Mutating an antibody Fv against a DRBM domain-containing protein

The target is a DRBM domain-containing protein: MAFKQTKGNMTVEACVFPAPGQMFKGALRVTTTRDSKTLQQITGRGCGRPMRSSDAALELAELEARRILGL

The starting Fv, with each chain numbered sequentially: VH: EVQLVQSGAEVKKPGSSVKVSCKASGGSILTFLISWVRQAPGQGLEWMGGIDPLFGTTNYAQKFQGRVTITADESTSTAYMELSSLRSEDTAVYYCARVRPRTLAIYSWGQGTLVTVSS VL: NFMLTQPHSVSESPGKTVTISCTRSSGSSGNLQVYWYQQRPGSAPTTVIYRDDNRPSGVPDRFSGSIDSSSNSASLTISGLKTEDEADYYCQSADKSRKIIVFGGGTKLTVL

Predicted starting complex, target first:
Amino acid sequence: MAFKQTKGNMTVEACVFPAPGQMFKGALRVTTTRDSKTLQQITGRGCGRPMRSSDAALELAELEARRILGL
Amino acid sequence: EVQLVQSGAEVKKPGSSVKVSCKASGGSILTFLISWVRQAPGQGLEWMGGIDPLFGTTNYAQKFQGRVTITADESTSTAYMELSSLRSEDTAVYYCARVRPRTLAIYSWGQGTLVTVSS
Amino acid sequence: NFMLTQPHSVSESPGKTVTISCTRSSGSSGNLQVYWYQQRPGSAPTTVIYRDDNRPSGVPDRFSGSIDSSSNSASLTISGLKTEDEADYYCQSADKSRKIIVFGGGTKLTVL
């Protein structure tokens, strides 16, 4: 199960995508809500190095998601 | 690298409580989970429970439910384990351990804290 | 919860290869992932296999781990056995959904 958690007005979801060499790379989808009547801002970004397994890539993504949520 | 430094050894009487600290240095306590594992003399490793300091959520082994309390203080980067109603069979070395959140692998350990329960 | 079963002890001569098994109790669901820890007398455990086949920095490449999903088991293999490898070895797995950690009973490795 992929990490998706909310703290304050920020939600961070860990994702994984295929990468060259039969590798996997983690990514984050960051959603920021400002005022309940405003549009959500969604941004995506890659994180961590490519890994041999999707679980390993998701682990790196979760660590970065936790760092962001802990700010 | 993040290192875990635990409080010193304690001698306790039956029926009392003990609170062991585990300070993370060299990094934030919020990016990983903390588990507490004990080892009685001549025995194997026994998981007691853990905490996710980012969300404050805890999880305890059934054997210790009701007797163990695990907390974390973000401002001091320190986790705590308190064990109540101590008995002689609680005599053990208590370890804190740094746990990766997704895999639940333990990849670093505190130095251990000996707790001796004797009358 | 599930249990992890290890042999109580294993022994082998220096320079040889030893394998320590770790079997998860039947009735468990989900992919098996197992991690290994070495504990020398009087010391805290140290991690020797971080994933089923990976090792942390500083762990010799003669240490390797494997998973056999069909038999619901994992193995730690130590080749080129040295006297310094004499220690207790613990396997560990988890129920990730409940965030429960489970240790095997430990295996005493003797190098004769």

Everything said here about structures and binding comes from computed predictions, not from measurement.

The first step is heavy D52N, and computed binding drops sharply. The aspartate, in CDR-H2, forms a salt bridge with R66 on a target helix. Asparagine has nearly the same shape but no charge, and with it the Fv cannot be placed reliably, which suggests that the charge matters. The starting sequence remains the working design.

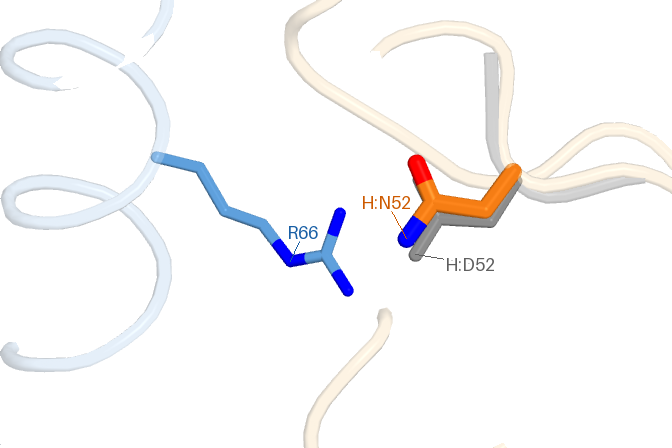
Heavy D52N overlaid on the earlier pose beside target R66, with the old side chain gray, the new one orange and target residues blue. Throughout, dashed lines are the polar contacts of just the one model drawn; the text follows the consensus of the predictions, so the two can differ.

Heavy P101I, in CDR-H3, makes the modelled interaction much weaker. Proline rests against target L63 and R66, whereas the isoleucine variant has no well-defined binding mode. Both are nonpolar, so the loss probably reflects the ring's compact shape or its restraint on the loop.

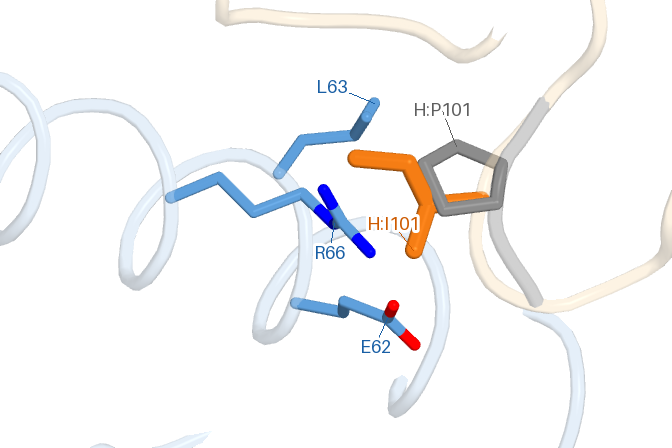
Heavy P101I overlaid on the earlier pose, with target E62, L63 and R66.

With light R51N, computed binding goes down a long way. This CDR-L2 arginine pairs with target E59, and a short, neutral amide cannot replace that salt bridge. That is a plausible cause, though the mutant complex is too uncertain to inspect.

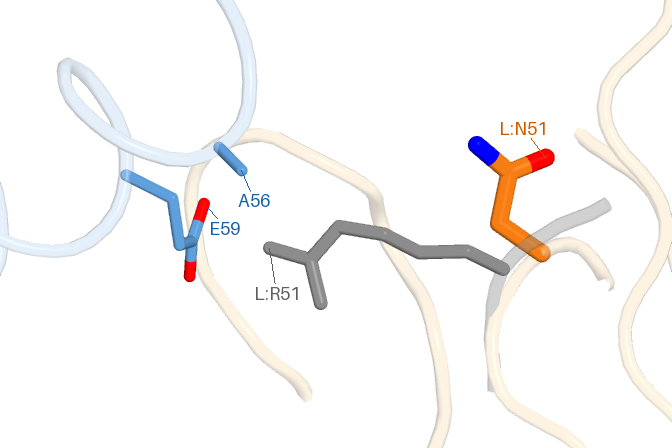
Light R51N with target A56 and E59.

Next is heavy R102W, which weakens the modelled interaction. From CDR-H3, the arginine hydrogen bonds to the backbone of target M1, forms a salt bridge with target D55 and lies along target L58 and E59. Tryptophan offers ample packing surface but lacks the charge and flexibility that seem to suit this acidic patch, and no dependable pose emerges.

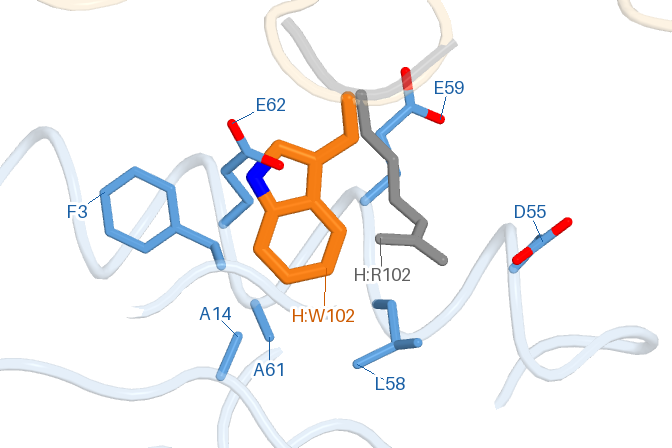
Heavy R102W overlaid on the earlier pose, with target F3, A14, D55, L58, E59, A61 and E62.

The framework mutation light Y50F lowers computed binding. The tyrosine has no persistent contact with the target, yet removing its hydroxyl leaves the docking uncertain. The contacts do not explain this result.

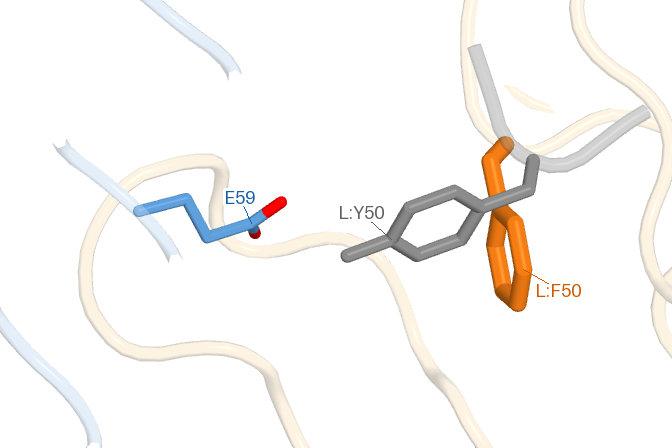
Light Y50F with target E59.

Heavy F32Y, in CDR-H1, makes the modelled interaction stronger and is carried into the working design. Phenylalanine makes no lasting contact, but tyrosine settles against target L63. Its neighbors engage too: heavy S28 meets target G70, while heavy L30 packs against target K7 and makes a backbone hydrogen bond to target R66. Heavy L54 loses touch with target L69, and light K99 is no longer close to the like charge of target R66. Since the added hydroxyl shows no hydrogen bond to the target, it may act by changing how the loop sits.

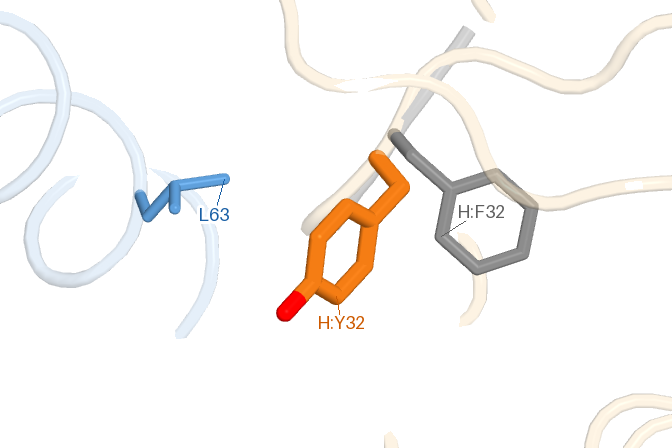
Heavy F32Y with target L63.

On this background, heavy V99P sends computed binding steeply down. The CDR-H3 valine has no regular partner on the target, so no direct contact accounts for the loss of a clear pose. Proline removes a backbone NH and restricts the main chain, which could distort the base of the loop.

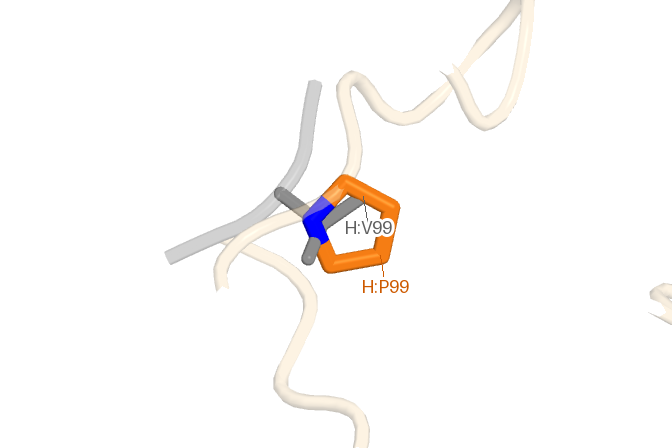
Heavy V99P, with no target residue near enough to be drawn.

The modelled interaction gets weaker with heavy R102H. In the working design, arginine forms salt bridges with target D55 and E62. Histidine keeps the packing against target L58 and E59 and the backbone hydrogen bond to the latter, but gives up the salt bridges and the bond to target M1 for a hydrogen bond to target D55. Light Q33 also bonds to that aspartate, while the contacts recently gained by heavy S28 and L30 disappear. A mostly neutral ring appears to be an incomplete substitute for a positive charge.

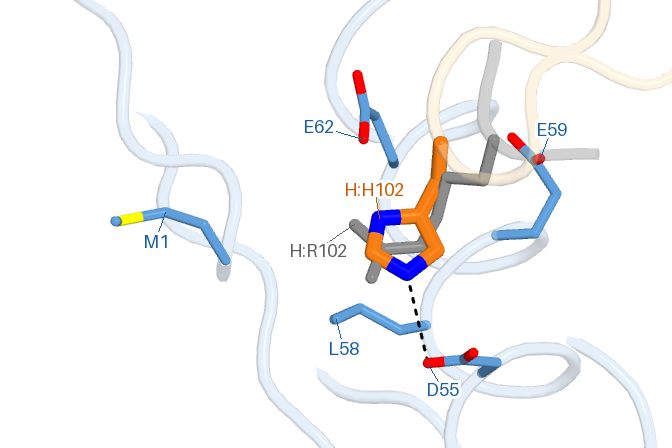
Heavy R102H with target M1, D55, L58, E59 and E62.

Heavy R100N brings a large fall in computed binding. This CDR-H3 arginine lies against target E59 and pairs with its charge, and the asparagine variant cannot be docked with confidence. The cause could be the loss of those contacts or a poor fit of asparagine itself; this step cannot separate them.

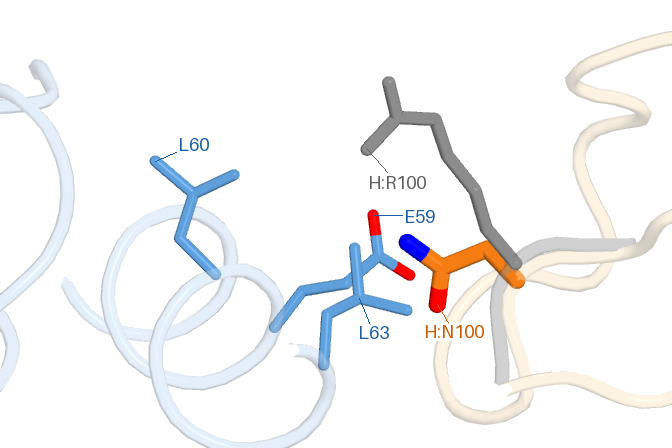
Heavy R100N overlaid on the earlier pose, with target E59, L60 and L63.

Back in CDR-H1, heavy T31Y weakens the modelled interaction. Threonine touches target L63 and R67, but tyrosine keeps only the arginine. Heavy L54 regains target L69, while heavy S28 loses target G70 and heavy L30 loses target K7 and R66. The ring may be too bulky for the loop to stay snug against the helix.

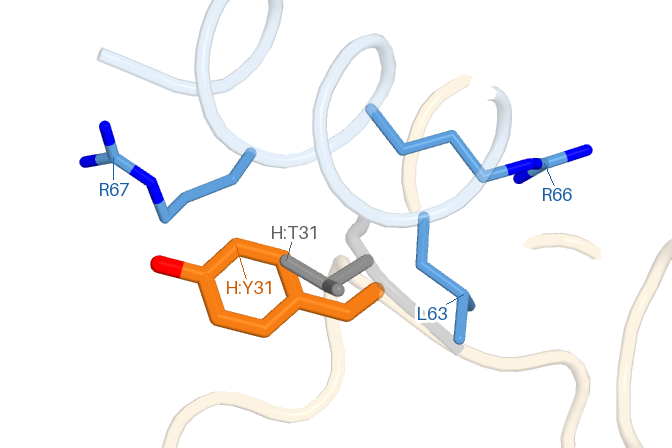
Heavy T31Y with target L63, R66 and R67.

With the smaller side chain of heavy T31S, computed binding also goes down. Serine hydrogen bonds to the backbone of target L63 but gives up threonine's packing, and the same heavy S28 and L30 contacts vanish. Taken with the tyrosine result, this suggests that a small, branched side chain fits the space best.

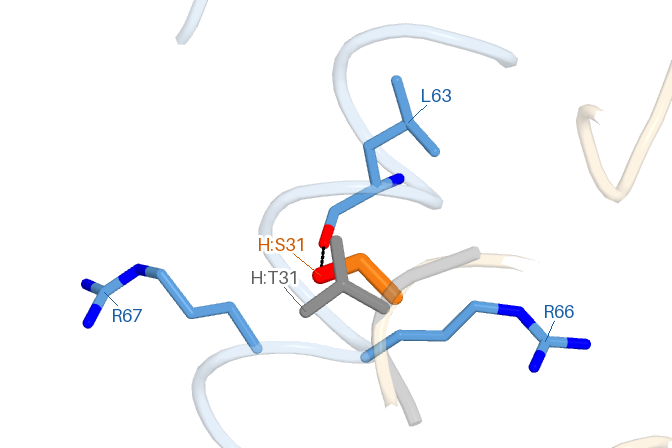
Heavy T31S with target L63, R66 and R67.

Heavy R102T leaves the modelled interaction far weaker, with no trustworthy pose. Threonine is uncharged and presumably much too short to span target D55 and E62 as arginine does.

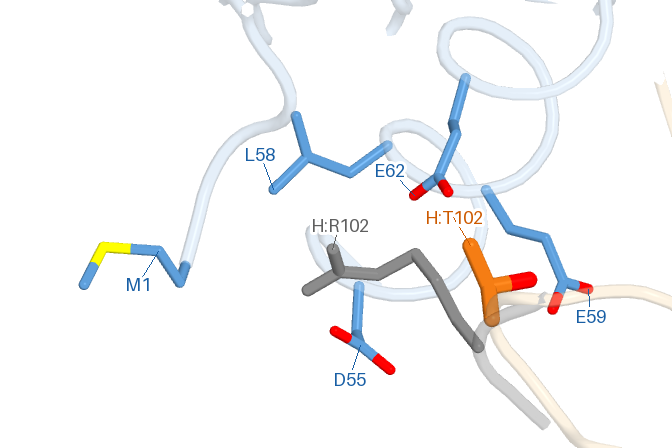
Heavy R102T overlaid on the earlier pose, with target M1, D55, L58, E59 and E62.

Computed binding declines with heavy L30Q. The backbone hydrogen bond to target R66 survives, but leucine's packing against target K7 and G70 is exchanged for a hydrogen bond to the lysine. Nonpolar contact seems to be worth more here, perhaps because an amide and a lysine must both shed water to pair.

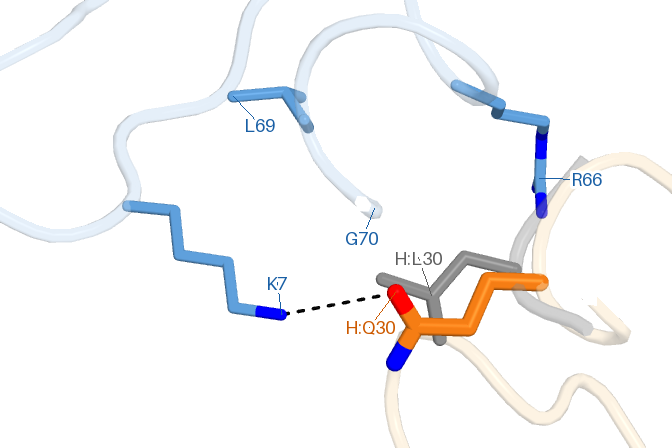
Heavy L30Q with target K7, R66, L69 and G70.

Heavy D52E greatly weakens the modelled interaction. Glutamate retains the charge that pairs with target R66, yet one extra methylene is enough to leave the complex poorly defined. Alongside the asparagine result, this implies that the salt bridge depends on reach as well as charge.

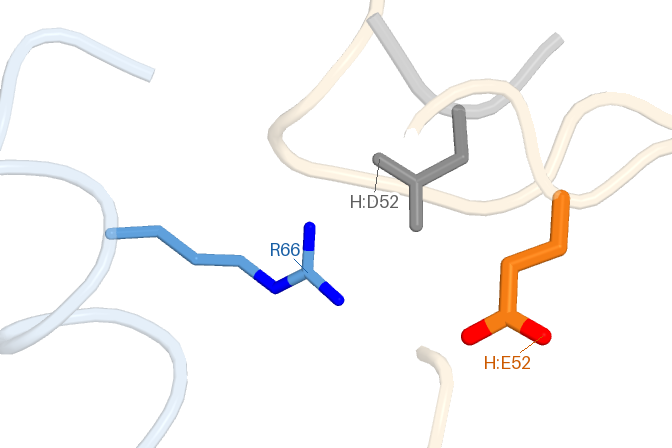
Heavy D52E with target R66.

In CDR-H3, heavy T103L takes computed binding down. Threonine packs against target E59 and hydrogen bonds to it through both backbone and side chain. Leucine preserves all but the side-chain bond. A new salt bridge from light K96 to target D55 and extra packing by heavy L54 come with losses at heavy S28 and L30, so the cost may lie both in the missing hydroxyl and in a wider shift.

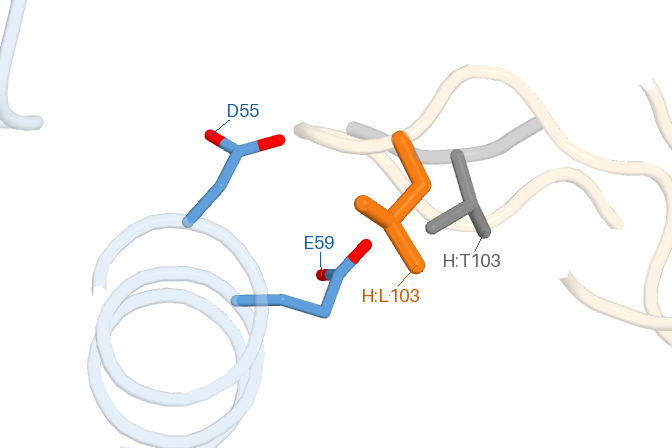
Heavy T103L with target D55 and E59.

With heavy R102L, the modelled interaction becomes much weaker. Leucine might mimic the aliphatic stem of arginine against target L58, but it offers nothing to the surrounding carboxylates, and the Fv finds no reliable placement. Every replacement tried here removes a full positive charge, which is the likeliest common fault.

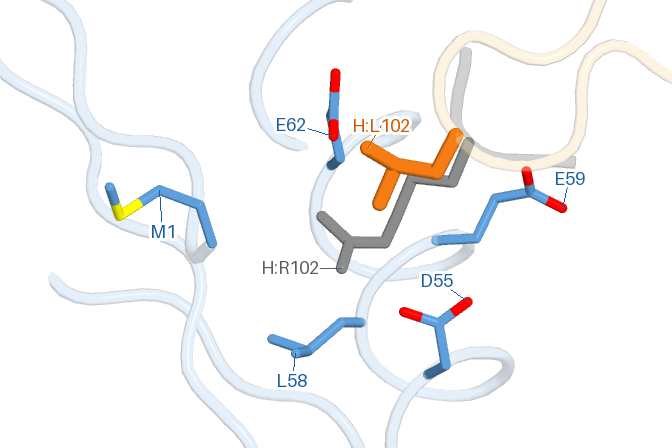
Heavy R102L overlaid on the earlier pose, with target M1, D55, L58, E59 and E62.

Heavy R100G raises computed binding by a large margin and joins the working design. The arginine's salt bridge to target E59 is gone, and glycine only grazes that residue. Instead, heavy P101 and Y107 pack against the glutamate, and the tyrosine also hydrogen bonds to it. The gain comes even though heavy L30 lets go of target G70 and heavy R102 loses its bonds to target M1 and D55. Glycine probably supplies room or backbone freedom that lets CDR-H3 close onto the helix. Asparagine would have removed the salt bridge without offering the same benefit.

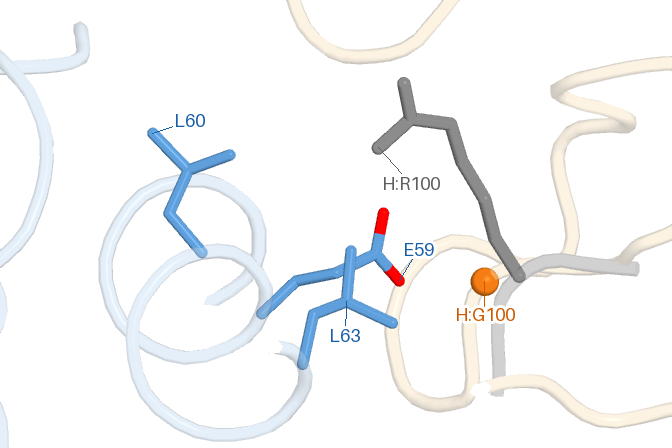
Heavy R100G with target E59, L60 and L63.

The best design overall carries heavy F32Y and R100G, and its modelled interaction is far stronger than that of the start: VH: EVQLVQSGAEVKKPGSSVKVSCKASGGSILTYLISWVRQAPGQGLEWMGGIDPLFGTTNYAQKFQGRVTITADESTSTAYMELSSLRSEDTAVYYCARVGPRTLAIYSWGQGTLVTVSS VL: NFMLTQPHSVSESPGKTVTISCTRSSGSSGNLQVYWYQQRPGSAPTTVIYRDDNRPSGVPDRFSGSIDSSSNSASLTISGLKTEDEADYYCQSADKSRKIIVFGGGTKLTVL

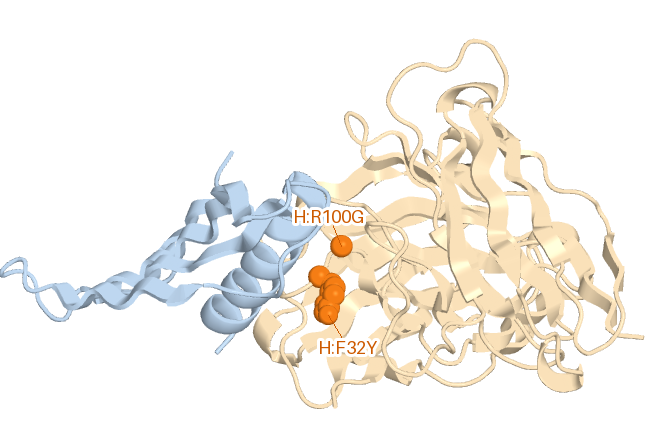
The whole final complex, with the target pale blue, the binder pale orange and the side chains that differ from the start as orange spheres.

The predictions favor a binder whose heavy chain fits closely along the target helix bearing E59, E62, L63 and R66. They prefer aspartate at heavy 52 for target R66, and arginine at heavy 102, which ends up paired with target E62. Around target E59 they favor proline at heavy 101, the hydroxyl of threonine at heavy 103 and glycine at heavy 100, with heavy Y107 joining in. CDR-H1 does best with leucine at heavy 30, compact threonine at heavy 31 and tyrosine at heavy 32, the latter pair meeting target L63.

Toward the edges of the final model, heavy L54 and F55 cover target F3, while salt bridges join heavy E74 to target K7, light D53 to target R52 and light K96 to target D55, although no mutation tests these positions. Light Y50 and R51 are preferred to the replacements tried, but that arginine finishes against target M51 and L60, no longer paired with target E59.

The models disfavor neutralizing or lengthening heavy D52, removing the charge of heavy R102, resizing heavy T31, putting an amide at heavy 30 or 100, and introducing proline at heavy 99. They do not require every salt bridge to be kept: at heavy 100, they favor having no side chain at all.